# Mutational analysis of a minibinder against an AcrR-family regulator

The target, an alphaproteobacterial DNA-binding transcriptional regulator of the AcrR family, is represented by this sequence: MLAEGGVDNVRVEPLARRLNVTKGGFYWHFRDRADVLAVMLERWRDGRVAVIVRHVAPGEDEDAEAVLRRLLDRYLDHPNPRGSAIEMAVRDWARHDPAAAEAVAEVDRARLAHVTPLFESLGMDACEARARARLFYAYVFGQNLLTPGTGDAAETTRVSDRITAILLGRDASA

The starting minibinder, 72 residues long, has this sequence: NESRIEELKDFLRFLRVIILLVEEEIEYLEEEEEDGDEEVEEELEFFKELLKQLRKDFKAAEKEYIKAKKKQ

Backbone model:
Amino acid sequence: MLAEGGVDNVRVEPLARRLNVTKGGFYWHFRDRADVLAVMLERWRDGRVAVIVRHVAPGEDEDAEAVLRRLLDRYLDHPNPRGSAIEMAVRDWARHDPAAAEAVAEVDRARLAHVTPLFESLGMDACEARARARLFYAYVFGQNLLTPGTGDAAETTRVSDRITAILLGRDASA
Amino acid sequence: NESRIEELKDFLRFLRVIILLVEEEIEYLEEEEEDGDEEVEEELEFFKELLKQLRKDFKAAEKEYIKAKKKQ
């Protein structure tokens, strides 16, 4: 590991102080940059999972279809470019790092685990619900990779509404 | 040489990821900061100092990477 100056490669204040570890406890010393990144990766994972849980939670009188529609609208109409940049960087790093790969897997597991029950609430069996949860996130991740259409805003909305209906099973009983 | 260049590239990528994550944590804490909340203020100072050190390390590693590439 490349180092510059000082006695140690990387000096990081122990998180033990932040966690109120008493004088009788122990200091957690970050001995290198890998320890710091592992802690920050854990915080990123936990933060992403918490956001997923919050966003999937139903509001007052909100049924599963309303939750799914709101979630899609959020992902498609309210971009988070900083969060997206971090996600892409962590996923690129995960290609070569087992700890990053595990953190990404845990976030993805949480995404699927919280969306699948919404599709089951729409009357789908377990297999169908899992399939639609995967399609839901495949669309969410893939939509940003496609070149924007040349149609007007009304056409864009009509196409988006059709995709939503497809994902939710457009022929579900009334 | 080639091994050193690859190690420096990996180190730069590593530093870039951690810098992004620390920057996000600082923004989160700044949104939570209230006057007189000593725990949030102390944590914020910790991450700001860490970010300063990480940026210094990144700049140094970037300089070494450029230097190693020129000798290739």

The site is largely helical. It offers nonpolar side chains, including target V36, L37, M40, W44, I86 and W93, alongside the positively charged R33, R43 and R82. Two binder helices lie against it.

All structures and binding effects described here are computed predictions, not measurements. Each trial mutates the best design so far, called the parent sequence, and is compared with it.

## Trial 1: F11V

Binder F11, in the first helix, packs against target R33. Carrying F11V, the binder is predicted to bind better than the parent sequence, and the mutation is retained. The valine only grazes target F30, but the pose shifts and binder E25 gains packing against target R43. The benefit may come from this repositioning more than from the valine's own contact.

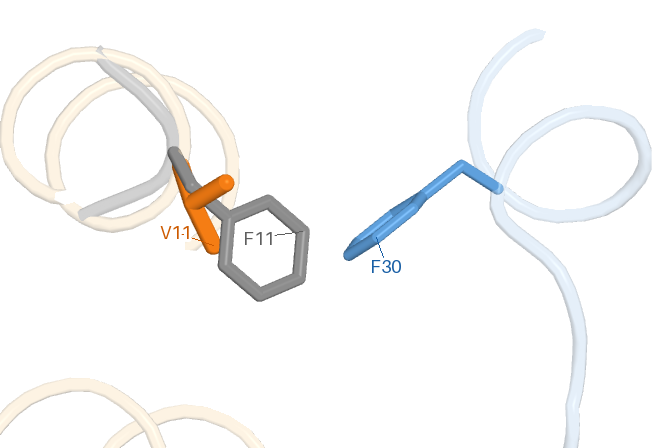
F11V near target F30, with the old binder laid onto the new pose, the old side chain in gray, the new one in orange and target residues in blue. Dashes in these pictures mark polar contacts in a single prediction; a bond that most other predictions lack is treated as absent in the text.

## Trial 2: V22L

Binder V22, in the first helix, makes only glancing contact with target M40. One would expect the V22L variant to bind about as tightly as the parent sequence, which stays in place. Leucine reaches M40 no better. As the pose shifts, binder L21 gains target V90 while binder R13 loses its packing on target H96, changes that may offset each other.

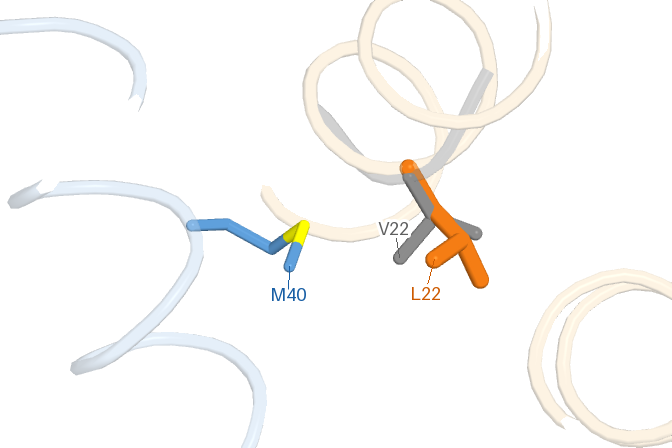
V22L beside target M40, with the old binder laid onto the new pose.

## Trial 3: L20A and D57N

Binder L20, in the first helix, rests on target I86, and binder D57, in the second, forms a salt bridge with target R33. Predicted affinity declines with L20A and D57N, and both are discarded. No reliable pose emerges. Alanine offers less nonpolar surface and asparagine lacks the negative charge, so either could be responsible.

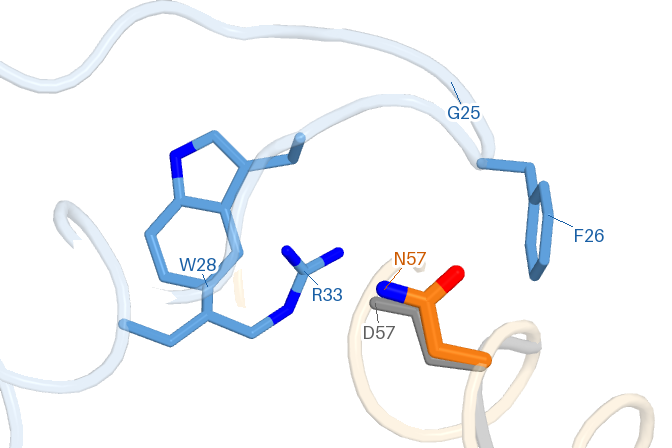
D57N near target G25, F26, W28 and R33, with the variant laid onto the earlier design's pose.

## Trial 4: L21F

Binder L21, midway along the first helix, packs against target M40 and W44. L21F is predicted to destabilize the complex and is not kept. The variant cannot be placed with confidence. Phenylalanine is also hydrophobic, which suggests that this spot selects for shape and accommodates a rigid ring poorly.

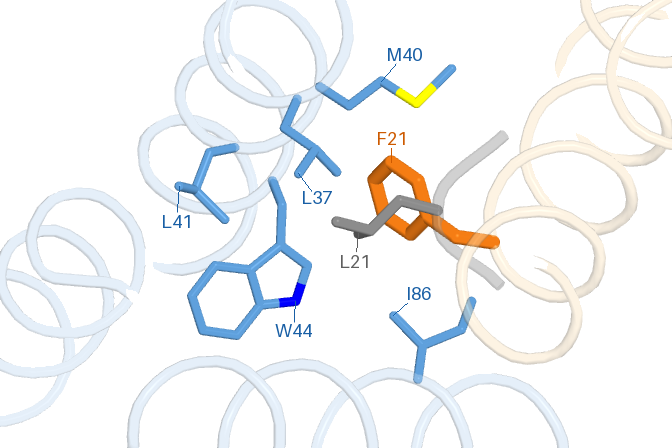
L21F among target L37, M40, L41, W44 and I86.

## Trial 5: F46W

Binder F46, in the second helix, lies against target A16 and V21. The binding outlook for F46W is likely neutral, and the parent sequence stands. In a shifted pose, the tryptophan packs on target F26 instead. The larger ring appears to exchange one nonpolar contact surface for another without net gain.

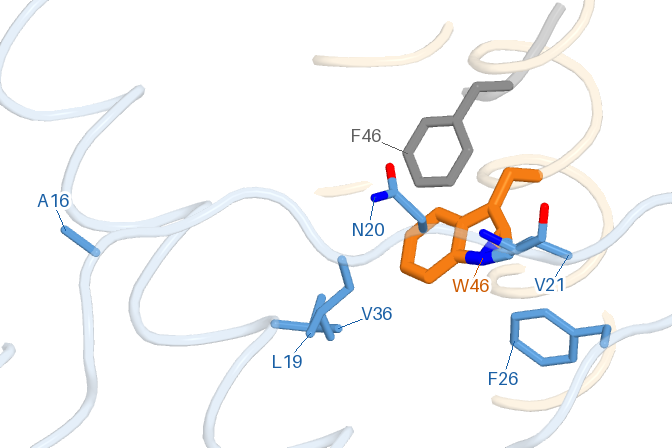
F46W with target A16, L19, N20, V21, F26 and V36.

## Trial 6: L21F and E25F

Binder L21 contacts target M40 and W44, while binder E25, a turn further along, packs on target M40 and R43 and pairs with the charge of R43. Carrying L21F and E25F, the binder is predicted to bind far worse than the parent sequence, so the pair is dropped. Its placement is uncertain. The decline exceeds that of L21F alone, suggesting a further cost from replacing a salt bridge with a second bulky ring.

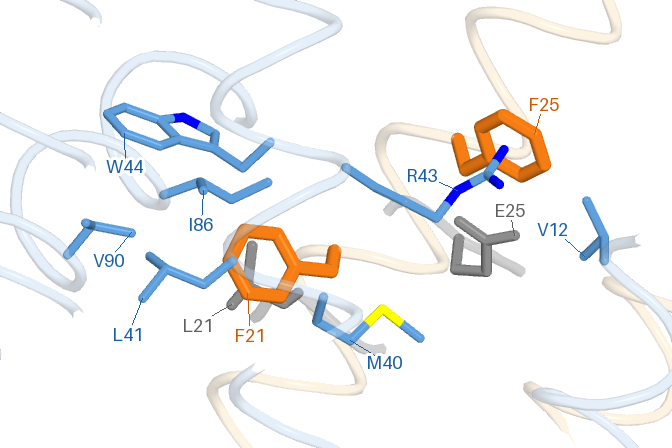
L21F and E25F with target residues including M40, R43, W44 and I86.

## Trial 7: L20F and E42G

Binder L20 packs against target I86, whereas binder E42, in the second helix, has no persistent target contact. One would expect the variant with L20F and E42G to bind much more weakly, and it is set aside. No dependable complex is modelled. The ring may crowd the surface around I86, or glycine may loosen the helix; this trial cannot separate the two.

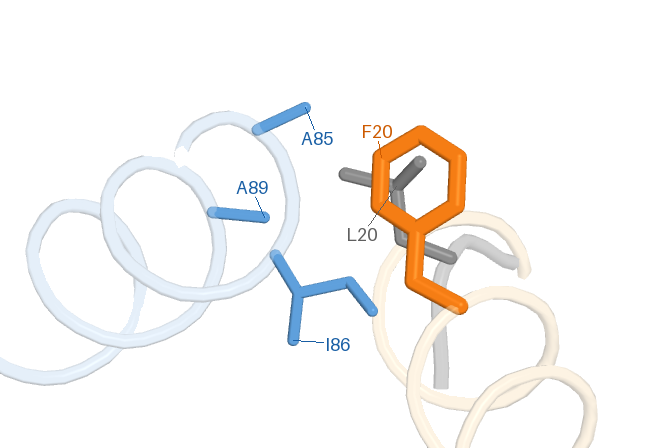
L20F facing target A85, I86 and A89.

## Trial 8: L21T

Binder L21 sits against target M40 and W44 in the parent sequence. Predicted affinity falls sharply with L21T, and leucine is kept. The variant has no well-defined pose. Threonine is shorter, polar and less suited to a helix, so it probably leaves this hydrophobic patch poorly filled.

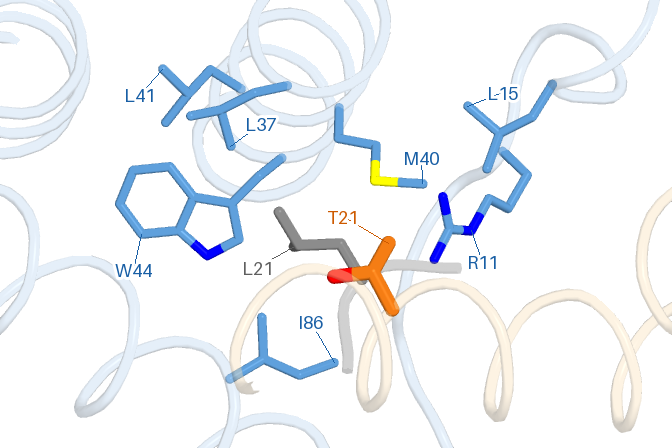
L21T with target residues including L37, M40, L41, W44 and I86.

## Trial 9: R13N, E25Q and E43R

Binder R13, in the first helix, forms a salt bridge with target D92 and lies along target W93 and H96. Binder E25 packs on target M40 and R43, and both it and binder E43, in the second helix, form salt bridges with that arginine. Together, R13N, E25Q and E43R are predicted to destabilize the complex, and none is retained. The binding mode is unresolved. Each mutation removes a complementary charge, and E43R may add repulsion, but their individual costs are unknown.

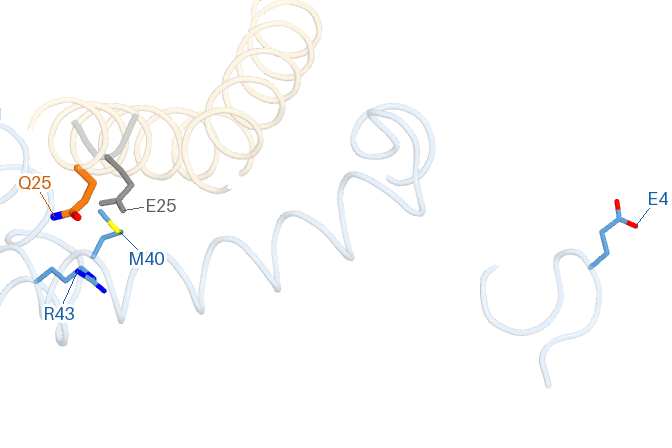
E25Q near target E4, M40 and R43.

## Trial 10: I18F, Y28E and E62R

In the first helix, binder I18 packs on target V36 and L37, and binder Y28 hydrogen-bonds to the backbone of target E4. Binder E62, in the second helix, has no lasting target contact. The binding outlook for I18F, Y28E and E62R is likely positive, and this variant becomes the parent sequence.

Binder F18 keeps V36 and L37 and also reaches target W28, R33 and M40, while neither E28 nor R62 of the binder engages the target steadily. The pose shifts, costing binder E25 its packing on target R43, binder E27 its packing on target R82, and binder E43 its salt bridge with target R43. The ring's broader coverage is a plausible source of the gain, although I18F is not tested alone.

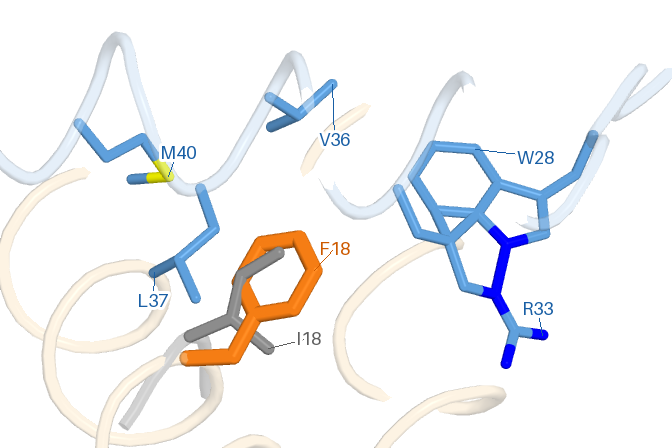
I18F among target W28, R33, V36, L37 and M40.

## Trial 11: L20K and L50F

Binder L20 now covers target A85 and I86, and binder L50, in the second helix, packs against target W28. Carrying L20K and L50F, the binder is predicted to bind far worse, and the parent sequence is unchanged. No trustworthy pose is found. Lysine would bring a charge onto a nonpolar patch, and phenylalanine may be too bulky beside the tryptophan; either could account for the decline.

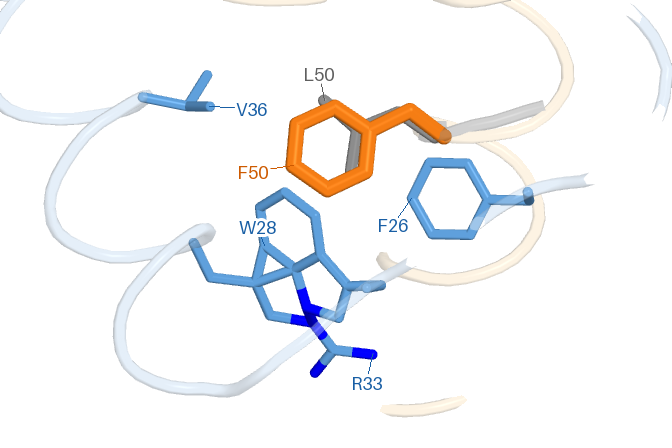
L50F near target F26, W28, R33 and V36, with the variant laid onto the earlier design's pose.

## Trial 12: F18L and L21K

Binder F18 spans target W28, R33, V36, L37 and M40, while binder L21 touches target M40, L41, W44 and I86. One would expect the variant with F18L and L21K to bind far more weakly, and it is rejected. Its position on the target is uncertain. Burying lysine among hydrophobic residues is probably costly, consistent with the earlier sensitivity of position 21, and losing the ring at position 18 may contribute.

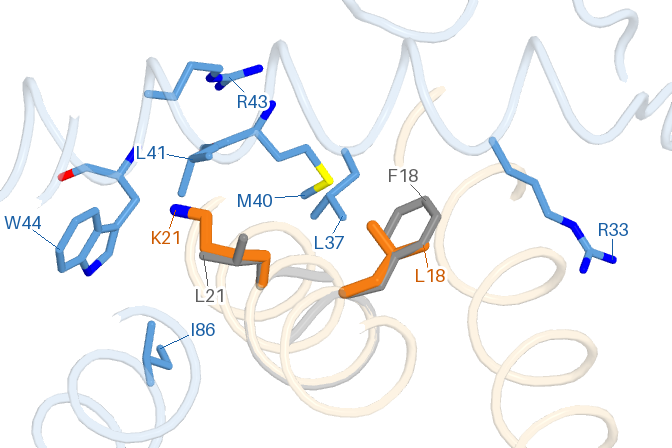
F18L and L21K near target R33, L37, M40 and W44, with the variant laid onto the earlier design's pose.

## Trial 13: F14P and E43L

Binder F14, in the first helix, packs on target R33, A34, L37 and W93, and binder E43 now rests against target P14. Predicted affinity improves greatly with F14P and E43L, and both enter the parent sequence.

The new proline contacts only target W93, while the new leucine packs on target P14, L15 and R18. In the shifted pose, binder E25 and E28 form salt bridges with target R18, and binder R13 hydrogen-bonds to target H96. Binder V17, L21 and F46 lose contact with target L37, I86 and F26, respectively. Leucine plausibly suits its largely nonpolar surroundings better than glutamate, and proline, which tends to disturb helices, may help the binder reseat itself. Neither mutation can be credited individually.

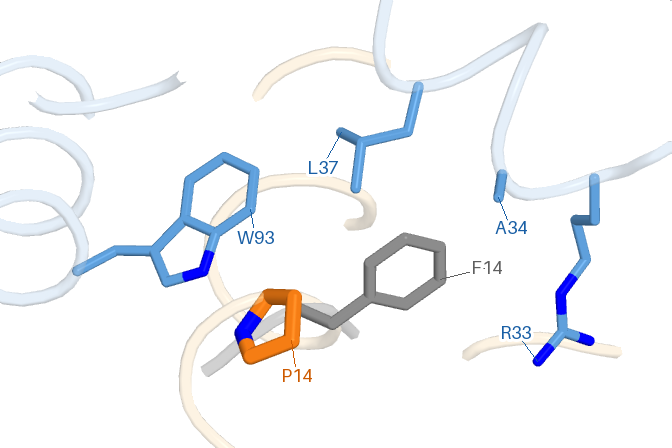
F14P with target R33, A34, L37 and W93.

## Trial 14: L21V and E32L

Binder L21 remains against target M40 and W44, and binder E32, further along the same helix, forms a salt bridge with target R18. L21V with E32L is predicted to destabilize the complex severely, and neither is adopted. The model settles on no convincing arrangement. Valine may be too short to replace leucine, much as threonine seems to be, but the removal of a charge partner for R18 could also matter.

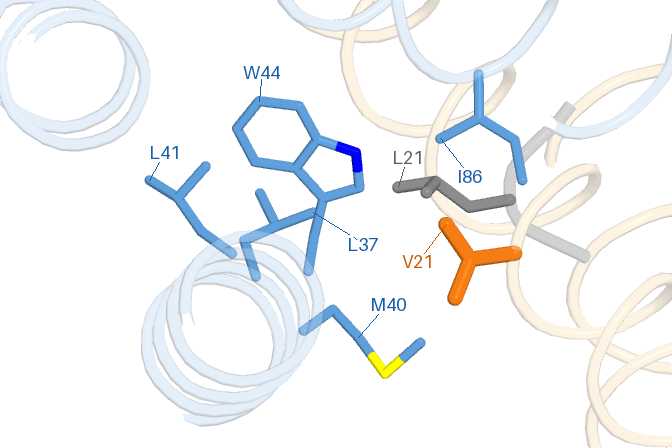
L21V among target L37, M40, L41, W44 and I86.

## Trial 15: E24R and Q53E

Binder E24, in the first helix, packs on target R82 and I86 and forms a salt bridge with R82. Binder Q53, in the second, just brushes target G6. The binding outlook for E24R and Q53E is likely neutral, so the parent sequence is retained. Binder R24 keeps both packing contacts without the salt bridge, and binder E53 grazes target R33. Binder L21 regains target I86, while binder E25 loses target M40. Tolerance of the charge reversal suggests that packing matters more than charge at position 24, though compensation by Q53E is possible.

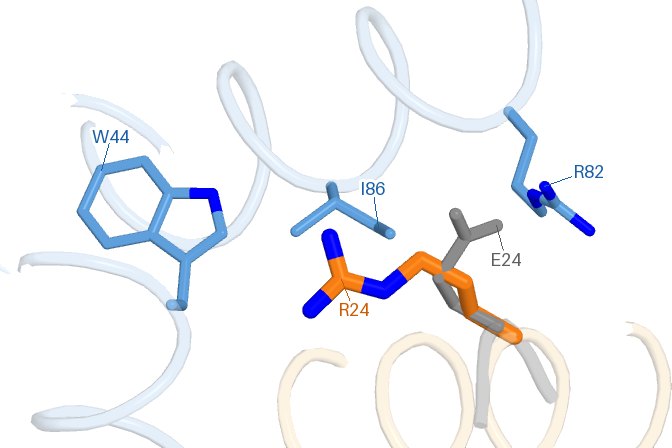
E24R beside target W44, R82 and I86.

## Trial 16: L15F and L29N

In the first helix, binder L15 lightly touches target R33, and binder L29 packs against target R18. Carrying L15F and L29N, the binder is predicted to bind far worse, and both are discarded. Binder F15 still only skims R33, and binder N29 makes no stable target contact. The pose shifts, and binder E25, E28 and E32 all lose their salt bridges with target R18. The leucine at position 29 may hold that arginine near the glutamates, although the added bulk at position 15 could also displace the helix.

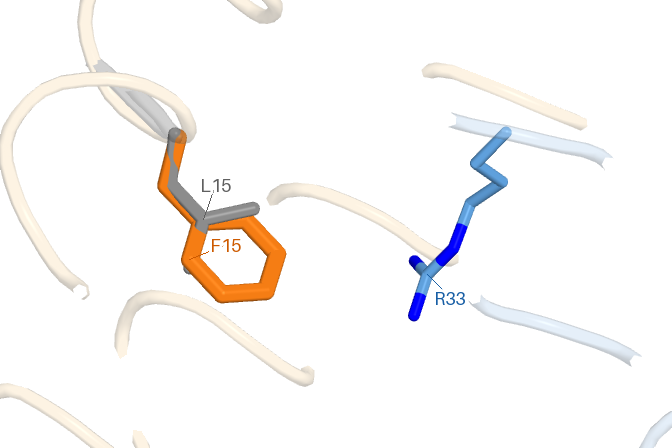
L15F near target R33, with the old binder laid onto the new pose.

## The final design

The best design, from trial 13, carries F11V, F14P, I18F, Y28E, E43L and E62R. Its interface is modelled with confidence, and it is predicted to bind far better than the starting design.

Its sequence is: NESRIEELKDVLRPLRVFILLVEEEIEELEEEEEDGDEEVEELLEFFKELLKQLRKDFKAARKEYIKAKKKQ

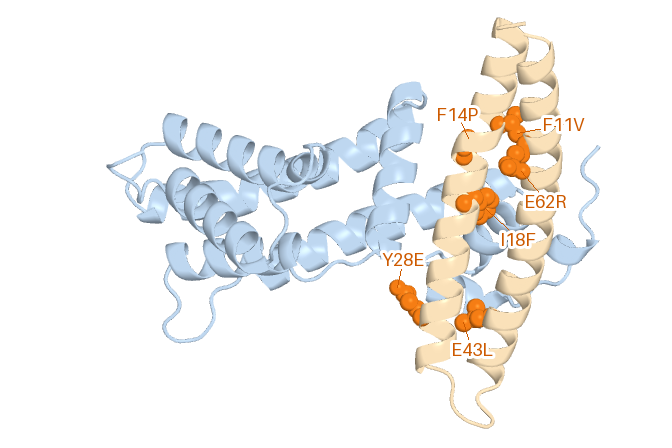
The whole final complex, with the target in pale blue, the binder in pale orange and side chains that differ from the start as orange spheres.

## What the target wants from a binder

The predictions favor a hydrophobic face on the binder's first helix, with V17 on target A89, V90 and W93, an aromatic ring at position 18 across target R33, V36, L37 and M40, and leucines at 20 and 21. The evidence is clearest for binder L21, against target M40 and W44, where both phenylalanine and threonine lower predicted binding on their own. Every variant altering binder L20 also fares worse, though each carries a second mutation. On the second helix, the favored design places nonpolar L43, F46 and F47 around target L15.

Around this core, the predictions favor complementary charges: binder E25, E28 and E32 at target R18, with binder L29 packed alongside, binder D57 at target R33, and binder R13 at target D92. Binder positions 22, 24, 46 and 53 tolerate the substitutions tried, and the large rings at 11 and 14 appear dispensable. The changes to avoid, on these predictions, are resizing or charging the central leucines and stripping away the partners of target R18.